Biochemist: Which surface of the target, a bacterial mRNA interferase, does this 89-residue minibinder cover?

The target sequence is: MKINQYDIWLADLNPSRGTEPGKTRPVVIVQTDLLNETHLSTLICPITTNVQAEIELLRVHLKKNQLDKLSDVLVDQIRAIDNKRLISRLGQLTKEQQAKLRNNLRIVLDI

The starting binder is: MSKEEIIKKLKKIIEKVLEKIGLKAEVEIGEEPYNFPEDSKYIGIVKDKDEGEYYAFNGKNLEEFEKNAEKLLKEKKDKKNLKVIVFAA

Folding the sequences together gives this model.
């Protein structure tokens, strides 16, 4: 399995033991590719369809045709997940969105 | 059985379930699945394109795959714009 930074993946963020059919959600890989080759977990930001166009620091807005519904990347909900929770690659952020996400993460994390 | 033959069977199983329950949906073949717990051999993803929601189901064999697909898709009978993607491990 190959995980690349700024890819969008479908992931199971609410697992239960003996996984049954259930809801999953898209996430953005924010972890550096230096780690993605060998690390067993990855850092992600979740994606929501509960878009709020006025929020620019805590959100990166996706374009209408990138996913099936207009969506926002939740910058302040960055978290680590086990790579086994990644299901299927859905696409990738545009270069503009990648730059916005990098800038927003720097500000949110004060780095 | 070849991977192509298995995937064709998975697609036919979903089409049979959809017809049985009276639900219309696109059925596509997916690329390599990544990970599912409990050594699942078959994986399905249901995309609700109107709500932007995603659901997953699996099976260790074709019978379990069909049963879990039917259980999930019955809950979505009111949906108009679904896509089902099937994967074989």
């Amino acid at each position: 399995m190959k995980i690349n930074q700024y890819d969008i993946w479908l992931a199971d963020l609410n697992p239960s033991r003996g996984t049954e059919p259930g809801k999953t959600r898209p996430v953005v890989i924010v972890q550096t590719d230096l780690l993605n080759e060998t690390h067993l977990s990855t850092l992600i930001c979740p994606i929501t369809t509960n878009v709020q166009a006025e929020i620019e620091l805590l959100r990166v807005h996706l374009k209408k045709n990138q996913l099936d519904k207009l969506s926002d990347v939740l910058v302040d909900q960055i978290r680590a997940i086990d790579n086994k929770r990644l299901i299927s690659r859905l696409g990738q952020l545009t270069k503009e969105q990648q730059a916005k996400l990098r800038n927003n993460l720097r500000i949110v994390l004060d780095i | 059985m070849s991977k192509e033959e298995i995937i064709k069977k998975l697609k036919k199983i979903i089409e049979k379930v959809l017809e049985k329950i009276g639900l219309k949906a696109e059925v596509e073949i997916g690329e390599e699945p990544y990970n599912f717990p409990e050594d699942s051999k078959y994986i399905g993803i249901v995309k609700d394109k109107d709500e932007g929601e995603y659901y997953a189901f699996n099976g260790k064999n074709l019978e379990e795959f069909e049963k879990n697909a039917e259980k999930l898709l019955k809950e979505k009978k009111d949906k108009k714009n679904l896509k089902v993607i099937v994967f074989a491990a």

Structural biologist: It covers the target's loop from Pro21 to Thr24 and a hydrophobic patch of Leu10, Pro26, Ile87 and Leu90, with the target's Asp68 and Lys69 nearby. The binder's third strand pairs with that loop through backbone hydrogen bonds. All structures and outcomes here are computed, and none has experimental support. Each trial mutates the reference, meaning the best binder so far, and is compared with it.

Biochemist: How does the first trial, K47Y with E51V, fare?

Structural biologist: It is far inferior by the score. Binder Lys47 and Glu51 form salt bridges with target Asp68 and Lys69, and both replacements are uncharged. Losing those pairs may be the cost, but the variant cannot be placed reliably on the target.

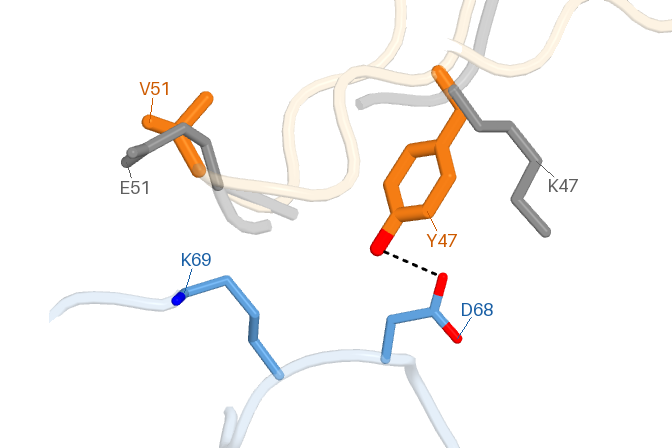
K47Y and E51V beside target Asp68 and Lys69, with old side chains gray, new ones orange and target residues blue. Here and below, any dashes link polar atoms that lie close in one sampled model; the text follows the consensus of the predictions, so the two can differ.

Biochemist: What about F36P?

Structural biologist: The score is essentially unchanged. In a binder loop, Phe36 rests against target Ile87. Proline gives up that contact, while binder Asn35 gains a hydrogen bond to the backbone of target Asn83. The ring seems dispensable.

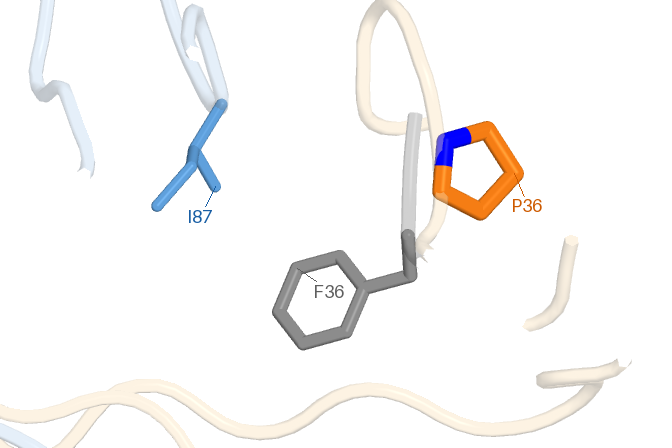
F36P next to target Ile87.

Biochemist: And Y54E, F57H and L72R together?

Structural biologist: By the score, that variant is far inferior, with no dependable docking. Binder Tyr54 normally lies against target Leu10, Pro26 and Leu90, while binder Phe57 and Leu72 cover target Pro21. Charged or polar replacements probably suit these nonpolar surfaces poorly.

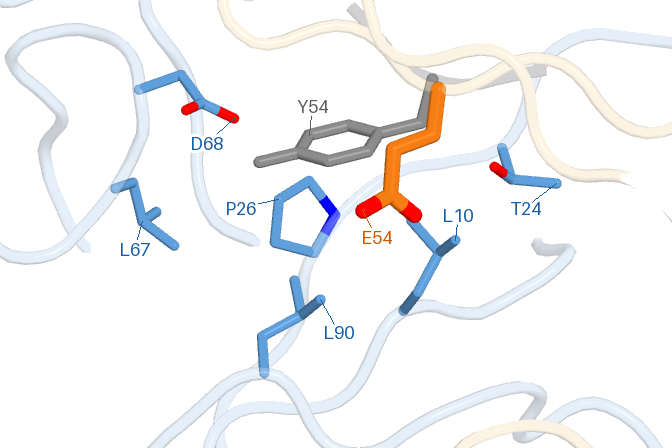
Y54E overlaid on the reference pose, with target Leu10, Pro26 and Leu90.

Biochemist: What do K49H, E53Y and Y54I do?

Structural biologist: They also give a far inferior score, and the binding mode becomes uncertain. The mutations replace Lys49, which touches target Asp68, remove Glu53's charge opposite target Lys23, and take away the Tyr54 ring. Any of these could matter.

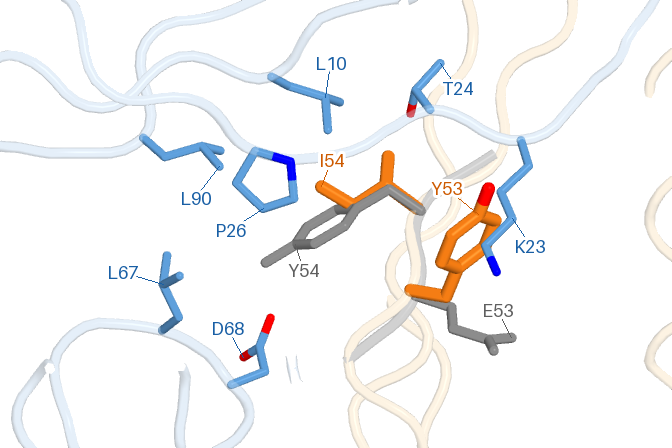
Y54I and E53Y overlaid on the reference pose, with target Leu10, Lys23 and Pro26.

Biochemist: How about Y34E, A56Y and F87Q?

Structural biologist: That combination is inferior by the score. In the reference, binder Tyr34 contacts target Met1, Ala56 shares a backbone hydrogen bond with target Gly22, and Phe87 grazes target Ser88. The variant's placement is too uncertain to show which change hurts.

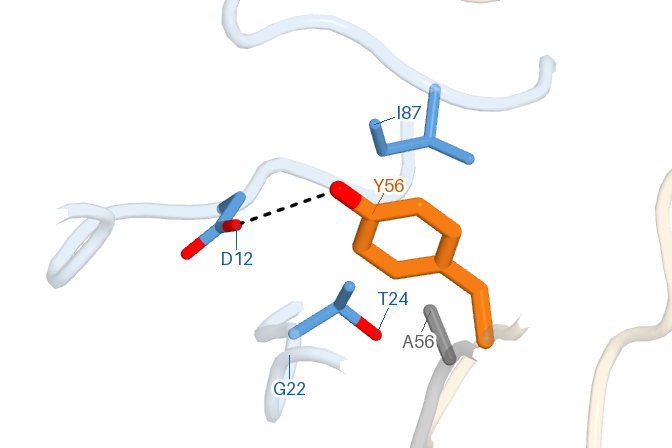
A56Y among target Asp12, Gly22, Thr24 and Ile87.

Biochemist: And A56Y alone?

Structural biologist: It scores level with the reference. Tyrosine keeps the backbone bond, hydrogen-bonds to target Asp12 and lies against target Gly22, Thr24 and Ile87, yet the added contacts bring no advantage. The previous loss therefore seems to involve Y34E or F87Q.

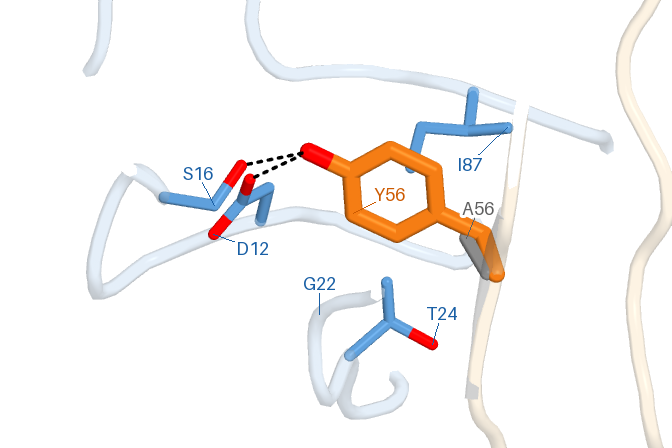
A56Y with target Asp12, Ser16, Gly22, Thr24 and Ile87.

Biochemist: What happens with Y34V and Y54H?

Structural biologist: The score hardly moves. Binder Val34 loses the contact with target Met1. His54 loses target Pro26 and Leu90 but keeps target Leu10 and the hydrogen bonds to target Thr24. A smaller aromatic ring apparently suffices there.

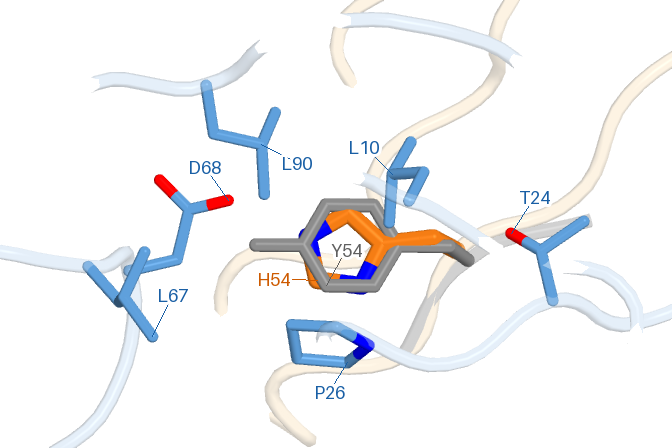
Y54H near target Leu10, Thr24, Pro26 and Leu90.

Biochemist: Where does E51D with N68Y land?

Structural biologist: About even by the score. The shorter Asp51 loses the salt bridge to target Lys69. On the binder's second helix, Asn68 touches target Pro21, and tyrosine extends that to target Thr19 and Glu20. The effects may cancel, or both may be small.

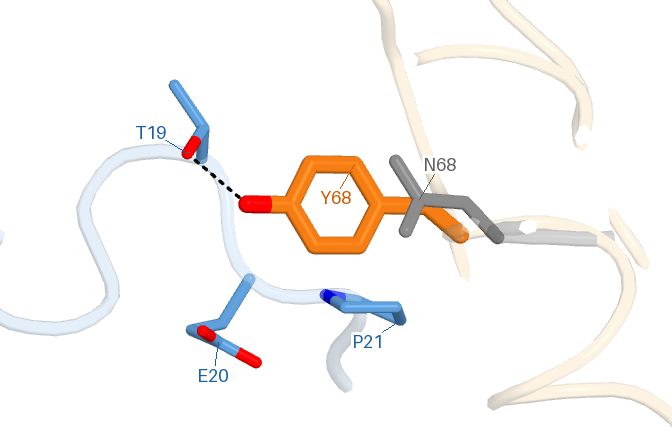
N68Y beside target Thr19, Glu20 and Pro21.

Biochemist: What does A56F give?

Structural biologist: Another tie. Phenylalanine preserves alanine's backbone bond to target Gly22 and adds packing against target Thr24 and Ile87. As with tyrosine, aromatic bulk fits here without improving the score.

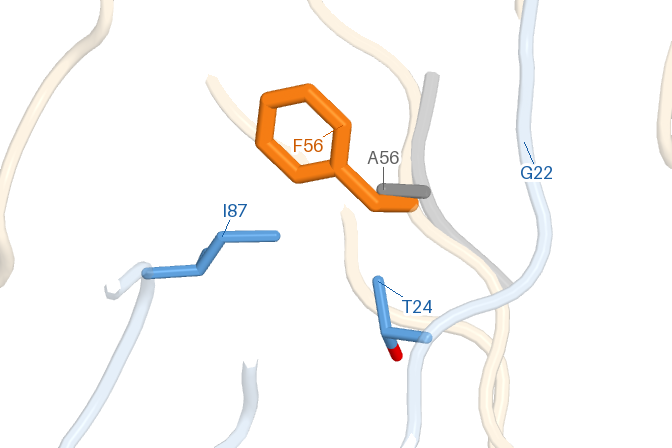
A56F with target Gly22, Thr24 and Ile87.

Biochemist: And the consecutive mutations Y54N, Y55Q and A56L?

Structural biologist: The result is far inferior by the score, and no trustworthy complex emerges. This stretch of binder strand pairs with the target loop, with Tyr55 lying along target Gly22 and Lys23. Exchanging two rings for amides plausibly removes packing that supports the pairing.

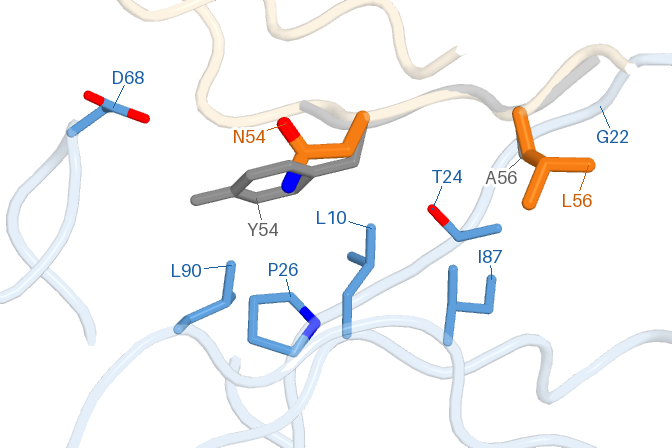
Y54N and A56L overlaid on the reference pose, with target Leu10, Gly22, Thr24 and Ile87.

Biochemist: What comes of A56R with A89E?

Structural biologist: This pair is superior by the score, and the variant replaces the starting binder as the reference. Arg56 keeps the backbone bond to target Gly22, touches target Ile87 and forms a salt bridge with target Asp12. Binder Tyr34 also gains a backbone bond to target Ile87. Binder position 89 has no stable contact before or after, so the new charge pair is the likelier cause, though the trial does not isolate it.

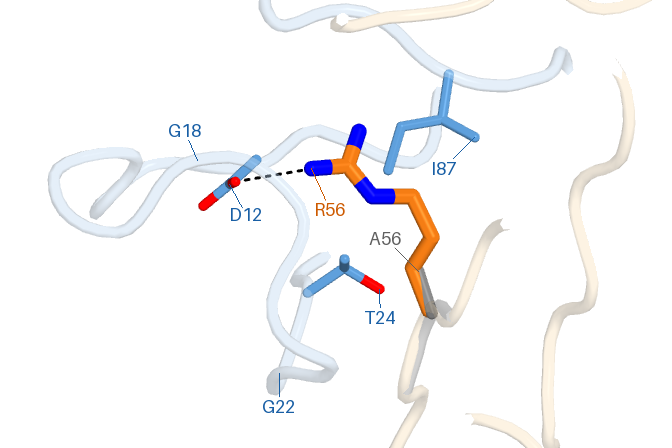
A56R among target Asp12, Gly22, Thr24 and Ile87.

Biochemist: From there, what do P33F and R56S do?

Structural biologist: They leave the design far inferior by the score. Binder Phe33 contacts target Ile87 and Ser88, where proline only brushes the former. Ser56 keeps the backbone bond but loses target Asp12 and Ile87. That fits an important role for arginine, although replacing proline could also disturb the binder loop.

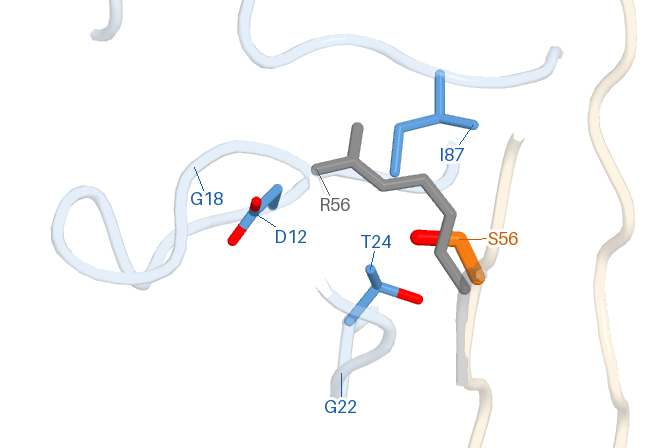
R56S with target Asp12, Gly22 and Ile87.

Biochemist: How do Y34W, G52W and R56M compare?

Structural biologist: Their score is far inferior, with the binder's position unresolved. Methionine cannot form the salt bridge to target Asp12. The tryptophans may also crowd the interface, since Tyr34 already nestles against target Met1, Ile3, Trp9, Asn83 and Leu86, and Gly52 sits near target Thr49 and Lys69.

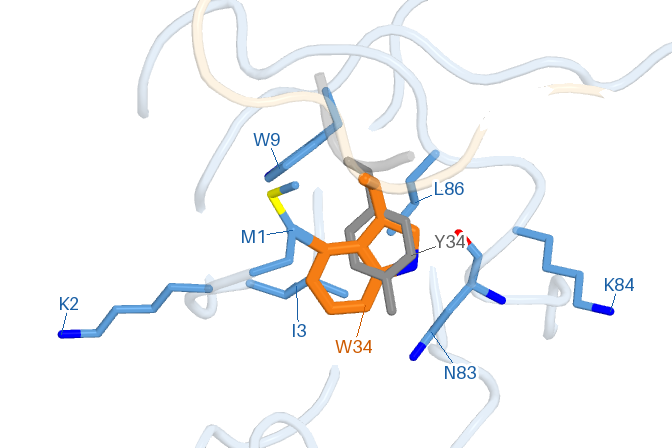
Y34W among target Met1, Ile3, Trp9, Asn83 and Leu86.

Biochemist: What about Y54H with F87Q?

Structural biologist: It is comparable to the reference by the score. Histidine again maintains the bonds to target Thr24, and here contacts target Leu10 and Pro26. Binder Gln87 loses phenylalanine's contact with target Ser88, apparently at little cost. Neither mutation is kept.

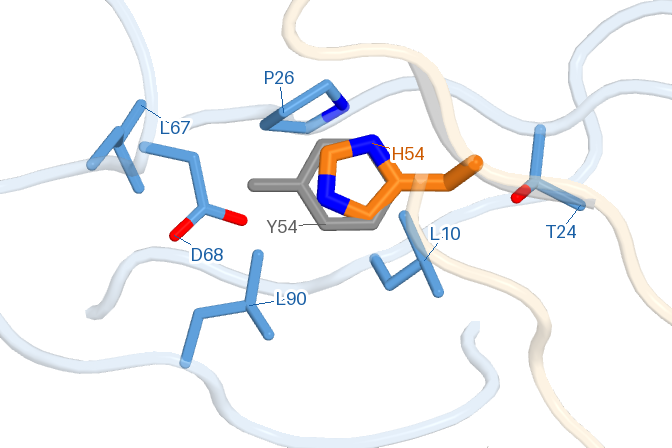
Y54H beside target Leu10, Thr24 and Pro26.

Biochemist: And Y34P, Y55T and R56P?

Structural biologist: Far inferior by the score, with no credible docked arrangement. Binder Tyr34 and Arg56 make backbone hydrogen bonds to target Ile87 and Gly22. Proline lacks an amide hydrogen and restricts the backbone, so it may disrupt both pairings. The Arg56 charge and Tyr55 ring disappear too.

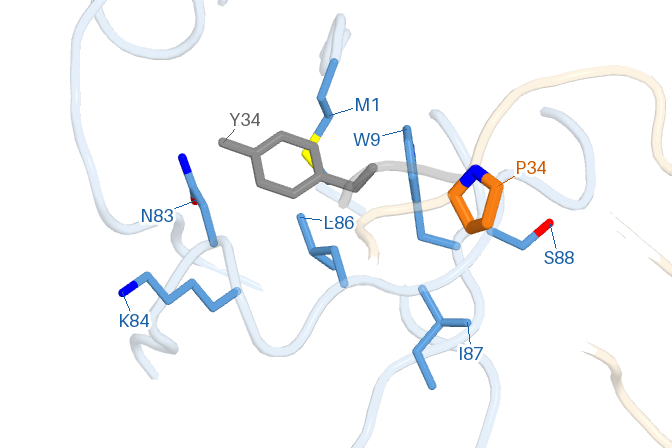
Y34P near target Met1, Trp9, Leu86 and Ile87.

Biochemist: What if Y55T comes with R56L?

Structural biologist: The score is again far inferior. Leu56 retains target Gly22 and Ile87 but loses the salt bridge, while Thr55 only skims the target loop that tyrosine lies along. Binder Tyr54 also loses one bond to target Thr24, and Phe57 leaves target Pro21, suggesting a looser modelled grip along the loop.

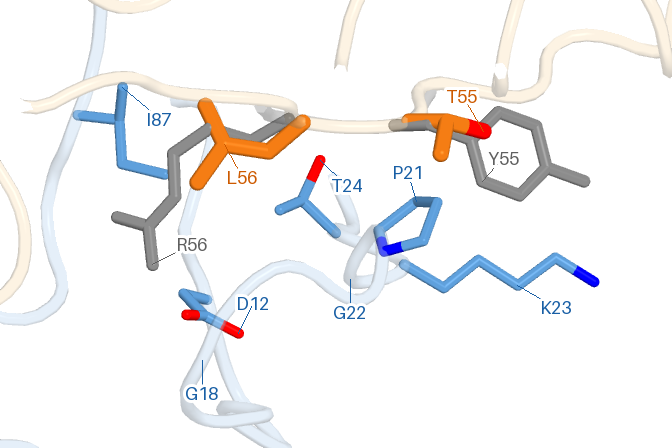
R56L and Y55T with target Asp12, Pro21, Gly22, Lys23 and Ile87.

Biochemist: How does the trial of Y34F, G44A and F65Y turn out?

Structural biologist: It is superior by the score, so all three enter the reference. Phe34 trades tyrosine's contacts for target Ser88, while binder Glu32 gains a salt bridge to target Arg89 and Pro33 meets target Trp9. Binder positions 44 and 65 make no lasting target contact before or after, though they might affect the fold. The altered loop contacts could explain the gain, but no single mutation can take the credit.

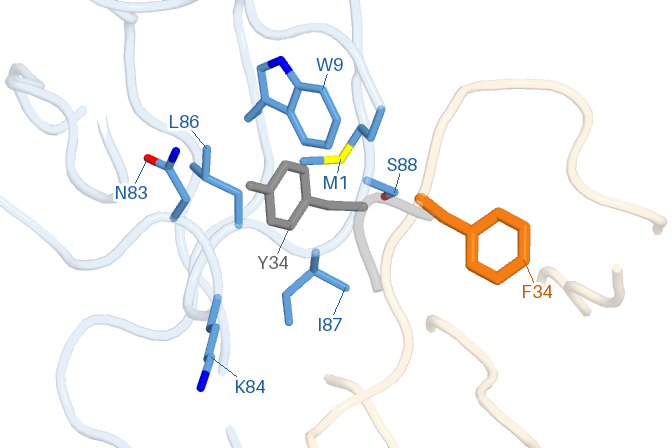
Y34F among target Met1, Trp9, Ile87 and Ser88.

Biochemist: What does I43L do by itself?

Structural biologist: By the score it is superior, and it is carried forward. On the binder's second strand, isoleucine scarcely reaches target Ile87, whereas leucine settles against it. Binder Lys49 and Tyr54 gain contacts with target Asp68, although Lys47 loses its salt bridge there and Ile45 leaves target Ile87. Branching one carbon farther from the backbone probably fits this spot better.

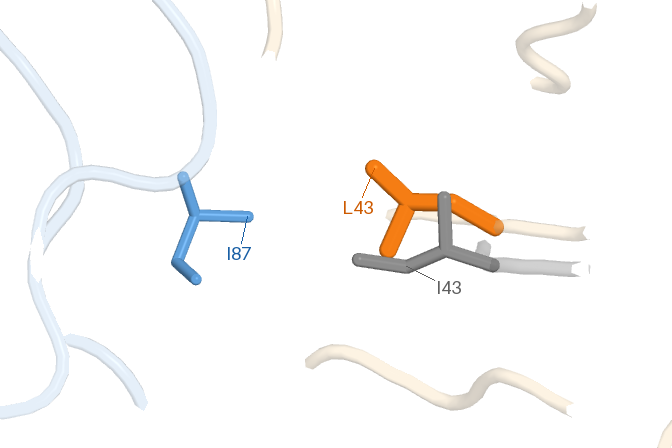
I43L next to target Ile87.

Biochemist: And L43R, Y54I and E64D?

Structural biologist: That set is far inferior by the score and yields no reliable placement. It puts a charge where Leu43 meets target Ile87, removes the Tyr54 ring, and shortens Glu64, which hydrogen-bonds to target Thr19. Each is a plausible cost.

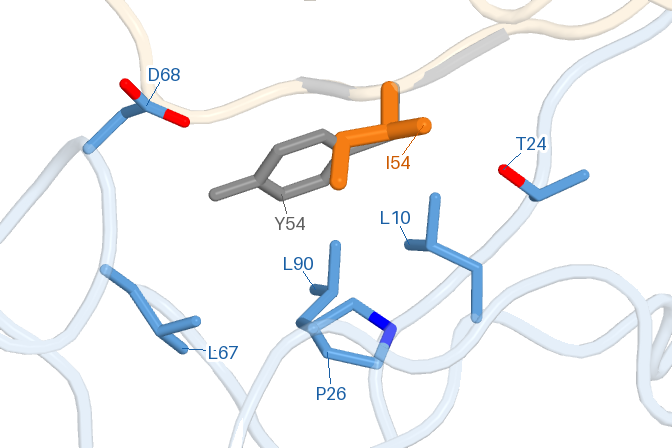
Y54I overlaid on the reference pose, with target Leu10, Thr24, Pro26 and Asp68.

Biochemist: Which design is best overall?

Structural biologist: The one carrying Y34F, I43L, G44A, A56R, F65Y and A89E. It is far superior to the start by the score, and its interface is predicted with confidence.

Its sequence is: MSKEEIIKKLKKIIEKVLEKIGLKAEVEIGEEPFNFPEDSKYLAIVKDKDEGEYYRFNGKNLEEYEKNAEKLLKEKKDKKNLKVIVFAE

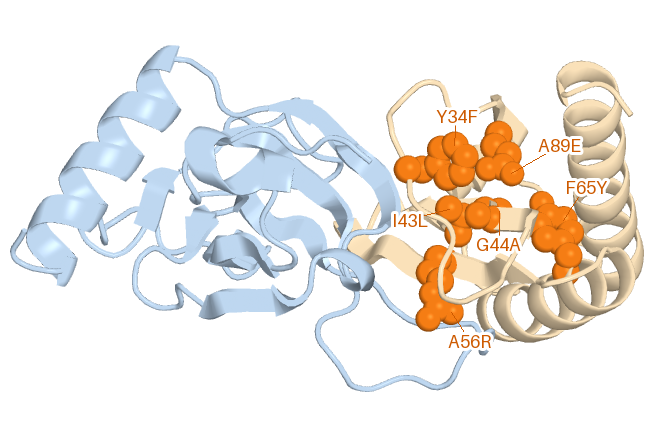
The whole final complex, with the target pale blue, the binder pale orange and side chains that differ from the start as orange spheres.

Biochemist: So what does this target want from a binder?

Structural biologist: The predictions favor a strand whose backbone pairs with target Gly22 and Thr24. Along it, they favor arginine at binder position 56 facing target Asp12, an aromatic ring at 54 over target Leu10 and Pro26, and Glu53 and Tyr55 beside target Lys23. Histidine is tolerated at 54, while rings at 56 merely match alanine.

Around that strand, they favor leucine at binder position 43 against target Ile87, the only gain traced to a single mutation. The best model also lays binder residues 32 to 35 along target Ile87 to Arg89, pairs Glu32 with that arginine, and covers target Pro21 with the second helix.

They disfavor giving up Arg56, removing the rings at binder positions 54 and 55, placing charges against the nonpolar patch, putting proline where backbones pair, and removing the Lys47 and Glu51 charges together. These warnings come from combined mutations, so each one's share in the predicted binding remains an inference.